# An antibody Fv against archaeal ribosomal protein eL19

The target is an eL19 domain-containing protein of the large ribosomal subunit, from a Candidatus Bathyarchaeota archaeon. The sequence shown may be a single domain.

Target sequence: MSLKNQRRLAASLLGSGESRIWIDPEETTRVESAITRQEIKSLIDSGRIRLLQKKGVSRHLRFLRDKRQLAPVSYKLLLGMSKGGAFRSRSHVDEYVKAHELQRKR

Starting antibody Fv: VH: EVQLQQSGAELVRPGALVKLSCKASGFTLKNFLMHWVKQRPEQGLEWIGWIFPAYGQIIYDPRFRGKASITADTSSNTAYLQLSSLTSEDAAVYYCATPSISYFLFMEYWGQGTTLTVSA VL: DIQMTQSPSSLFASLGGKVTITCKASQDISRYLAWFQHKPGKGPRLLIHYASTLSPGIPSRFSGSGSGRDYSFSISNLEPEDIATYYCLQAYSPPTFGGGTKLEIK

Backbone model:
Amino acid sequence: MSLKNQRRLAASLLGSGESRIWIDPEETTRVESAITRQEIKSLIDSGRIRLLQKKGVSRHLRFLRDKRQLAPVSYKLLLGMSKGGAFRSRSHVDEYVKAHELQRKR
Amino acid sequence: EVQLQQSGAELVRPGALVKLSCKASGFTLKNFLMHWVKQRPEQGLEWIGWIFPAYGQIIYDPRFRGKASITADTSSNTAYLQLSSLTSEDAAVYYCATPSISYFLFMEYWGQGTTLTVSA
Amino acid sequence: DIQMTQSPSSLFASLGGKVTITCKASQDISRYLAWFQHKPGKGPRLLIHYASTLSPGIPSRFSGSGSGRDYSFSISNLEPEDIATYYCLQAYSPPTFGGGTKLEIK
């Protein structure tokens, strides 16, 4: 079953795009039965629908910088790449850092 | 085999604009940083900036902001350095350089250099 | 802006001898330092990266060491092809070169 309408309503309520809407995969049946904006709001309030923040990647990069796991040059490089759409997730950032030896050296 | 082939020597007038090229072979430029470096006898080597074409990232040393413009054409695998409002201080040899995948932050492969002469 | 102070500006040495060049950074650069060889008419050649790691194909008579702000580069068993200018580069932040050292062999 499609959750397009539920995702669209949730995006409207949260003031975001649909791609940033997370629906709990174990609650699909419950979410599917929600029709009204108030029902969708209830699912948001209960944590069954959430807004995924782009901050996940940017926040992770700042975390790595602040924990001194990235030299300033590496942070600057990765931040620019992130703004250009390079990374899908925090784990993709970690894989890239490892593959290119961008961890801070001692 | 990685190679960087730079354009030929340039003789230009003060106040003019010049565009230097650096054609990459043996790798896909889009996926790597390309650095530009200036070399004058009295000043040694000076880093100008880098471009990461896949992500639209361009970084300049502050001393070259407004002087240098770095671009790339990924379809021709070529990077460019444009210098504007030329003066005698811009007369130098200019190099392009790129890292290897293993040493991503360091300039392993270098072009042969392009000599820029500025005269009245 | 990290300044690199390279010493000496020039050297004379004998074939088979040993020379040492130093670079001092204006701040801790955490071993983000490279050494380059530059000969007229050619692009610079990367010898050492991350303070002490030899690049592929570089003879072991080239060596580097250091940490924090203070770094050293040595060439032992000097050969005629070692006549060149040598530069350090910090890559902890946007790169900065040292002033260079001209090596001549007598």

The site combines a helical surface, including Val73, Lys76, Leu77 and Met81, with a basic tail ending in Arg104, Lys105 and Arg106. Binder residues always carry VH or VL, and unlabelled residues belong to the target. Numbering is sequential along each chain.

All structures are computed, and every outcome rests on a predicted score for the interface, untested by experiment. Each variant is made from, and compared with, the best design so far, called the incumbent.

## VH Phe106Ile + VL Ser93Asp

VH Phe106 has no steady target contact, and VL Ser93 only grazes Val73. The variant is superior by the score and becomes the incumbent. VL Asp93 forms a salt bridge with Lys76, while VH Ile106 makes no lasting contact. Charge pairing is the likely benefit, though the changes are not tested separately.

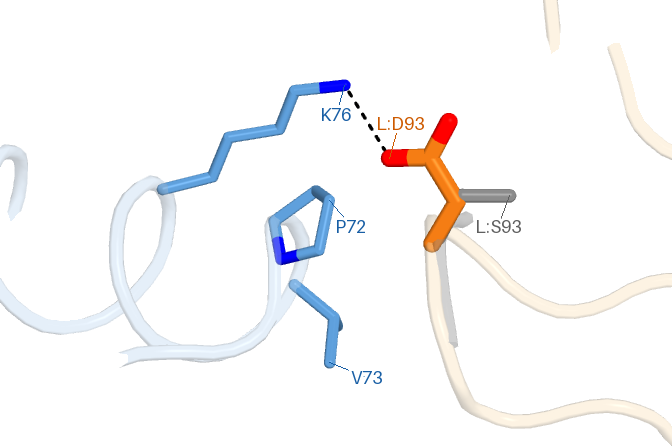
VL Ser93Asp near Pro72, Val73 and Lys76, with the old side chain gray, the new one orange and target residues blue. These views use one predicted model apiece and draw its polar contacts as dashes; a bond that most other predictions lack is treated as absent in the text.

## VH Tyr55Ser + VL Tyr32Val

VH Tyr55 lies against Met81, Gly84 and Ala86. VL Tyr32 touches Ala71 and hydrogen-bonds to the backbone of Gln103 and Lys105. The pair is predicted to weaken binding greatly and is dropped. No reliable pose emerges, plausibly because small side chains cannot replace the broad aromatic surfaces.

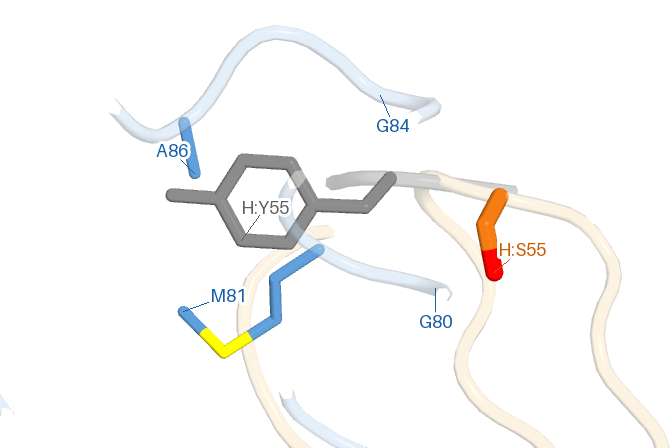
VH Tyr55Ser beside Gly80, Met81, Gly84 and Ala86.

## VH Leu33Asp + VH Phe52Tyr + VL Tyr50Thr

VH Leu33 and VH Phe52 share Leu77, the latter also reaching Met81, while VL Tyr50 rests on Lys105. The predicted effect is strongly negative, and the incumbent stays. The binder cannot be placed confidently. Burying a carboxylate against Leu77 is one possible cost.

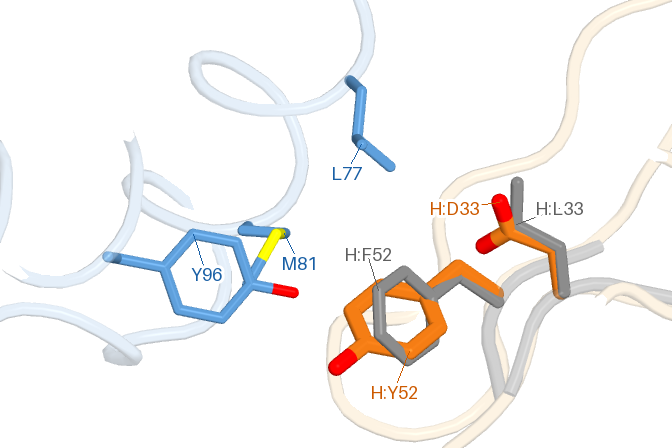
VH Leu33Asp + VH Phe52Tyr with Leu77, Met81 and Tyr96.

## VH Ile101Ala + VH Phe104Leu + VL Arg31Tyr

VH Ile101 brushes His100, VH Phe104 contacts Leu77 and His100, and VL Arg31 has no steady partner. Together the changes are predicted to boost binding, and all are kept. VH Ala101 makes no stable contact, VH Leu104 meets Tyr96 and His100, and VL Tyr31 lies along Lys105 and Arg106. Trading a positive charge for a ring probably suits the basic tail.

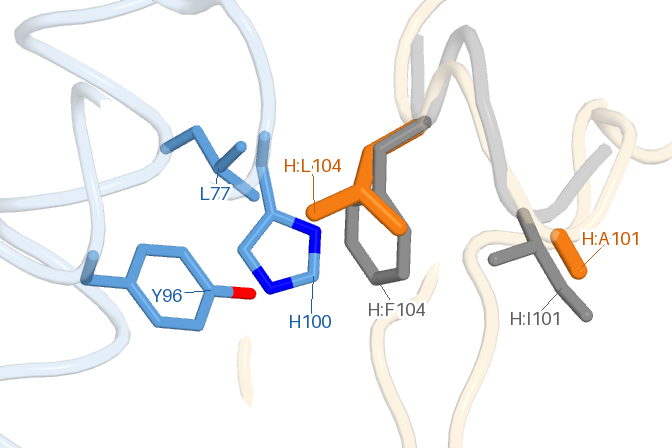
VH Ile101Ala + VH Phe104Leu with Leu77, Tyr96 and His100.

## VH Phe52Leu + VL Tyr32Leu

VH Phe52 covers Leu77 and Met81, while VL Tyr32 contacts Ala71 and Lys105 and bonds to the tail's backbone. The variant is far inferior by the score and is discarded. Its pose is uncertain, but leucine offers neither a flat ring nor a hydroxyl, which may explain the loss.

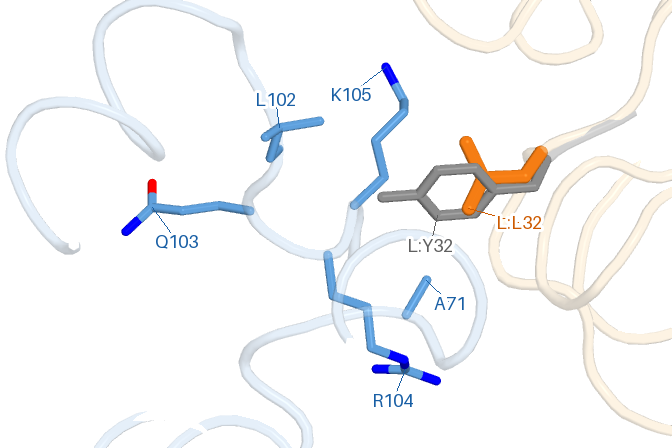
VL Tyr32Leu beside Ala71 and Leu102 through Lys105.

## VH Lys30Arg + VL Ala91Phe

VH Lys30 has no steady contact, and VL Ala91 just reaches Val73. The predicted effect is positive, giving a new incumbent. Neither new side chain adds a contact, although VL Tyr32 gains Val73 and VH Leu105 loses Leu77. The contacts do not clearly explain the improvement.

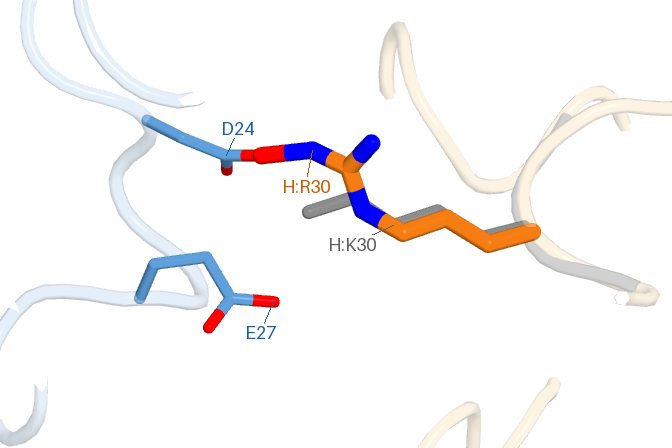
VH Lys30Arg with Asp24 and Glu27.

## VH Pro53Lys + VH Leu104Phe + VL Ser30Tyr

VH Pro53 has no regular partner, VH Leu104 touches Tyr96 and His100, and VL Ser30 hydrogen-bonds to the Lys105 backbone. The set is predicted to diminish binding and is not kept. VH Phe104 exchanges Tyr96 for Leu77, and VH Lys53 finds no partner. VL Tyr30 leans on Arg104, which loses its hydrogen bond to VL Tyr92. Disturbed bonding along the tail may be responsible.

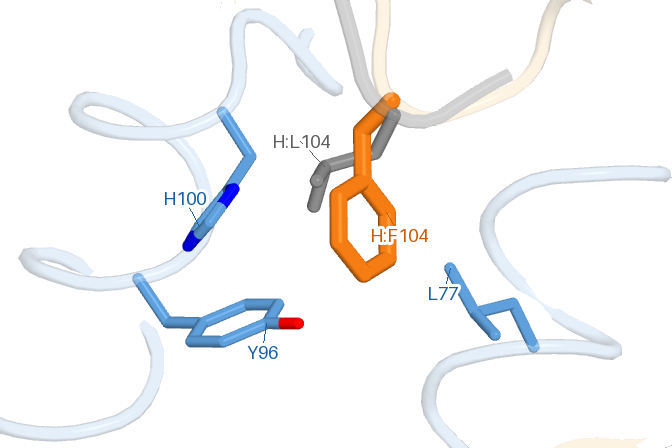
VH Leu104Phe among Leu77, Tyr96 and His100.

## VH Tyr55Val + VL Tyr50Phe

VH Tyr55 spans Met81, Gly84 and Ala86, and VL Tyr50 touches Lys105. By the score the variant is far inferior, so the incumbent stands. VL Phe50 preserves its contact, whereas VH Val55 retains only Met81. The shorter reach of valine is the likelier cause.

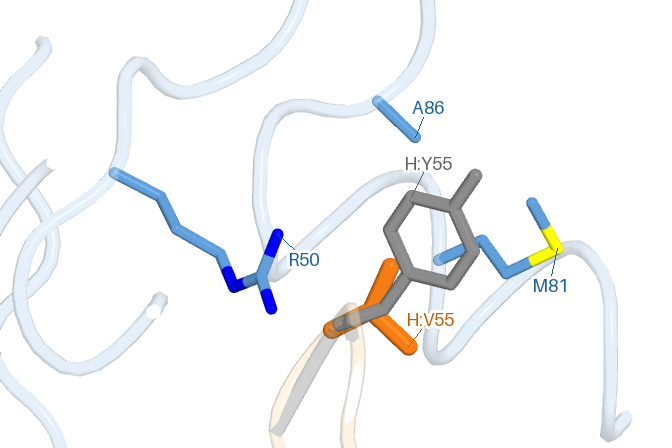
VH Tyr55Val with Arg50, Met81 and Ala86 of the target.

## VH Leu105Ser + VL Asp93Ile

VH Leu105 sits against Val73 and Leu102, while VL Asp93 touches Pro72 and pairs with Lys76. These changes are predicted to weaken binding sharply and are rejected. No dependable pose results. Removing a hydrophobic contact and removing a charge partner could both contribute.

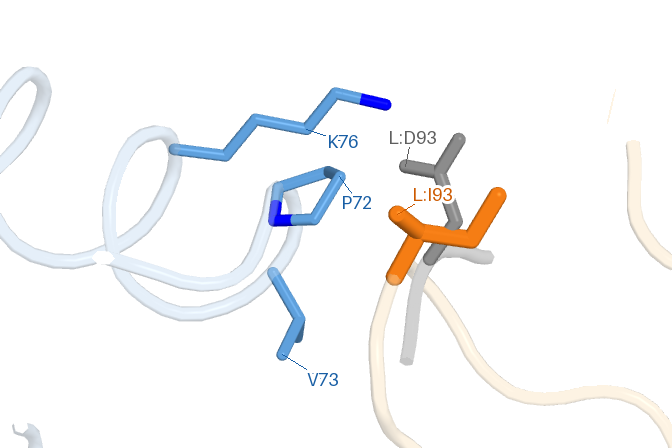
VL Asp93Ile near Pro72, Val73 and Lys76.

## VL Tyr31His + VL Tyr32Leu

VL Tyr31 contacts Lys105 and Arg106, and VL Tyr32 links Ala71 and Val73 to the tail. The predicted effect is strongly negative, and both tyrosines stay. VL His31 has no steady contact and VL Leu32 merely skims Ala71, suggesting that the hold on the tail depends on this aromatic pair.

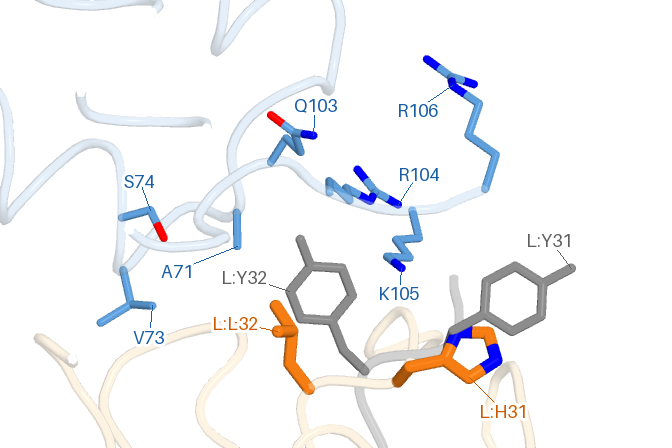
VL Tyr31His + VL Tyr32Leu with Ala71, Val73 and Gln103 through Arg106.

## VL Pro94Asp

VL Pro94 makes only glancing contact with Lys76. This single change is predicted to strengthen binding and joins the incumbent. VL Asp94 forms a salt bridge with Lys76 alongside VL Asp93, so better charge complementarity is the likely reason. Elsewhere, VH Arg30 gains a salt bridge with Glu26, which may also help.

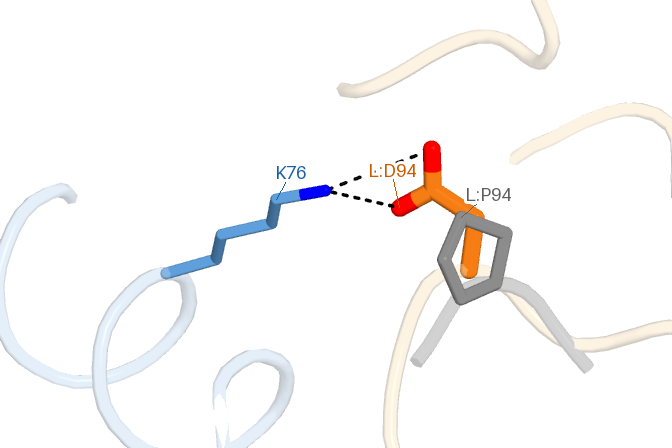
VL Pro94Asp beside Lys76.

## VH Leu33Pro + VL Tyr31Arg + VL Asp93Ala

VH Leu33 touches Leu77, VL Tyr31 lines Lys105 and Arg106, and VL Asp93 engages Pro72 and Lys76. The variant is inferior by the score and is set aside. All three replacements make only marginal contact, and the salt bridges of VL Asp93 and VH Arg30 disappear. The cost is probably shared.

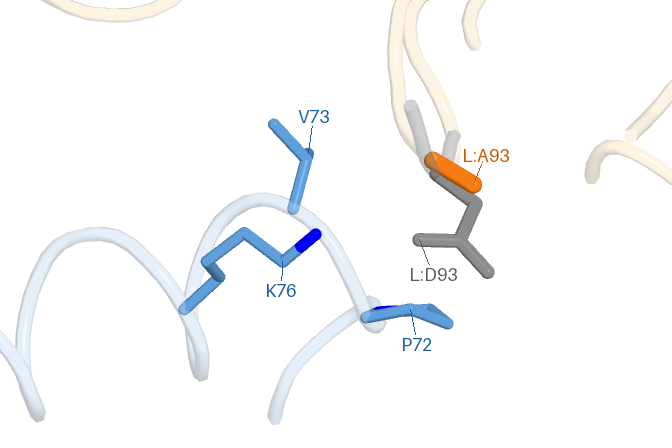
VL Asp93Ala near Pro72, Val73 and Lys76.

## VL Phe91Leu + VL Asp93Lys

VL Phe91 grazes Val73, and VL Asp93 pairs with Lys76. The changes are predicted to diminish binding greatly, leaving the incumbent in place. VL Leu91 still grazes Val73, while VL Lys93 keeps Pro72 but loses the salt bridge. Repulsion from Lys76 plausibly adds to the penalty.

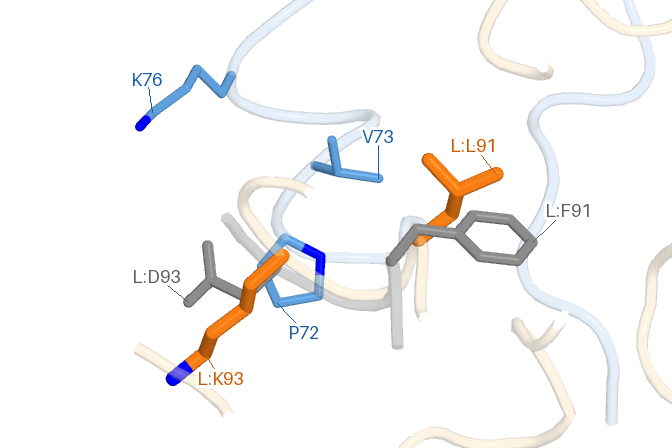
VL Phe91Leu + VL Asp93Lys with Pro72, Val73 and Lys76.

## VH Tyr103Asp + VL Tyr31Arg + VL Asp93Leu

VH Tyr103 brushes Glu101, VL Tyr31 rests on the tail, and VL Asp93 meets Pro72 and Lys76. The variant is far inferior by the score and is dropped. The binder adopts a different pose, with VH Asp103 bridging to Arg88, VL Leu93 against Glu95 and Tyr96, and VL Arg31 unengaged. The new contacts apparently fail to compensate for the old.

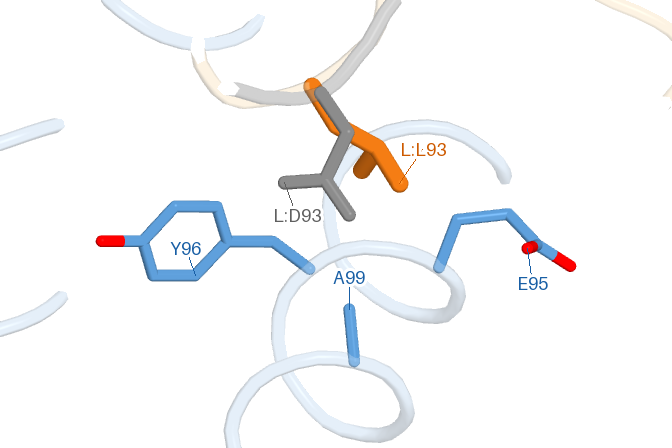
VL Asp93Leu with Glu95, Tyr96 and Ala99.

## VL Tyr92Gln

VL Tyr92 covers Ala71 and Pro72, hydrogen-bonds to Arg104, and shares a backbone hydrogen bond with Val73. The predicted effect is negative, so tyrosine remains. VL Gln92 keeps Pro72 and the backbone bond but loses Ala71 and Arg104. The phenolic side chain seems to help by joining helix and tail.

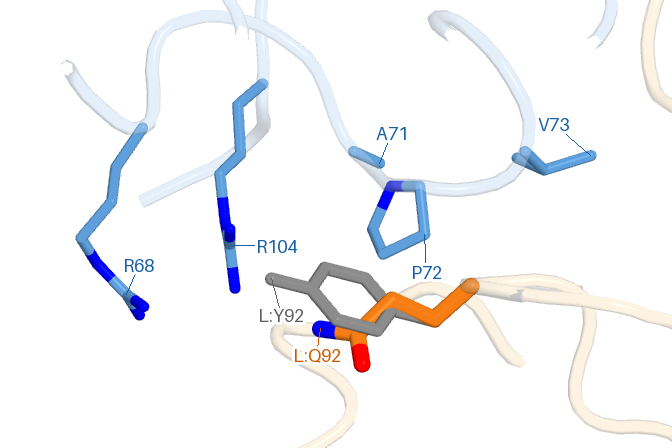
VL Tyr92Gln among Arg68, Ala71, Pro72, Val73 and Arg104.

## VL Tyr32Arg + VL Asp94Ser

VL Tyr32 contacts Ala71, Val73 and the tail, and VL Asp94 pairs with Lys76. The variant is predicted to weaken binding greatly and is discarded. VL Arg32 keeps Ala71 and the Gln103 bond and reaches Arg104, but loses Val73 and Lys105. VL Ser94 offers Lys76 only a hydrogen bond. Both changes make the binder more positive, which probably suits this basic site poorly.

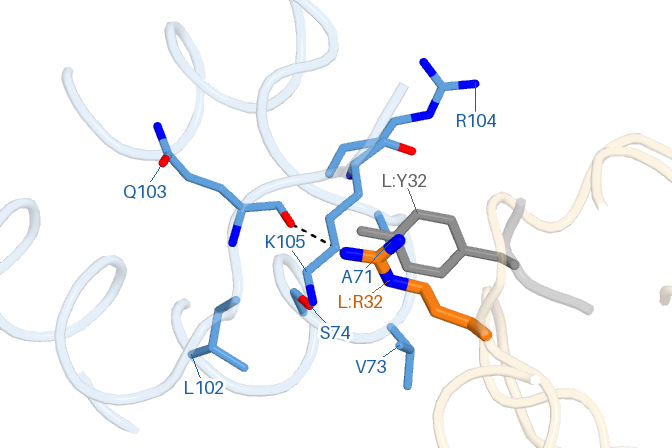
VL Tyr32Arg with Ala71, Val73 and Leu102 through Lys105.

## VH Phe52Tyr + VH Leu105Phe

VH Phe52 touches Leu77 and Met81, and VH Leu105 touches Val73 and Leu102. The variant is inferior by the score and is not adopted. Both replacements keep those contacts, and VH Phe105 adds Ser74 and Leu77. However, VH Leu33 and VH Trp50 lose Leu77, so the added bulk may displace existing packing.

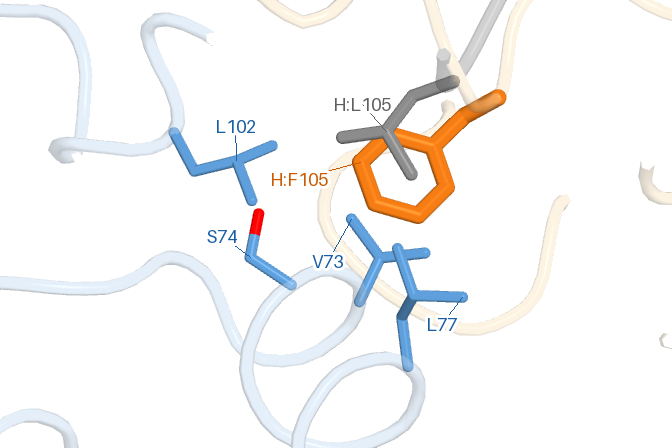
VH Leu105Phe among Val73, Ser74, Leu77 and Leu102.

## The resulting design

The best design carries VH Lys30Arg + VH Ile101Ala + VH Phe104Leu + VH Phe106Ile + VL Arg31Tyr + VL Ala91Phe + VL Ser93Asp + VL Pro94Asp. It is far superior to the start by the score, and its interface is predicted with confidence.

Final sequence: VH: EVQLQQSGAELVRPGALVKLSCKASGFTLRNFLMHWVKQRPEQGLEWIGWIFPAYGQIIYDPRFRGKASITADTSSNTAYLQLSSLTSEDAAVYYCATPSASYLLIMEYWGQGTTLTVSA VL: DIQMTQSPSSLFASLGGKVTITCKASQDISYYLAWFQHKPGKGPRLLIHYASTLSPGIPSRFSGSGSGRDYSFSISNLEPEDIATYYCLQFYDDPTFGGGTKLEIK

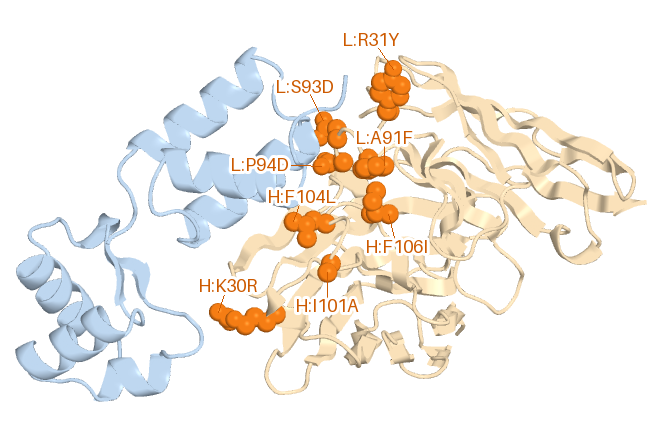
The final complex, with the target pale blue, the binder pale orange and side chains that differ from the start as orange spheres.

## What this target wants from a binder

The predictions favor acidic side chains facing Lys76, supplied by VL Asp93 and VL Asp94, although only the latter is tested alone. Along the basic tail they favor tyrosines, with VL Tyr31, VL Tyr32 and VL Tyr92 providing broad packing surfaces and hydrogen bonds.

Over Val73, Leu77 and Met81, the favored surface is hydrophobic: VH Leu33, VH Trp50, VH Phe52 and VH Leu105, extended toward Ala86 by the ring of VH Tyr55. VH Leu104 covers Tyr96 and His100.

The predictions disfavor positive charge near Lys76 or the tail, smaller replacements for the contacting aromatics, and polar groups or extra bulk in the hydrophobic patch. Most of these lessons come from combined changes, so they are firmer for regions than for single residues.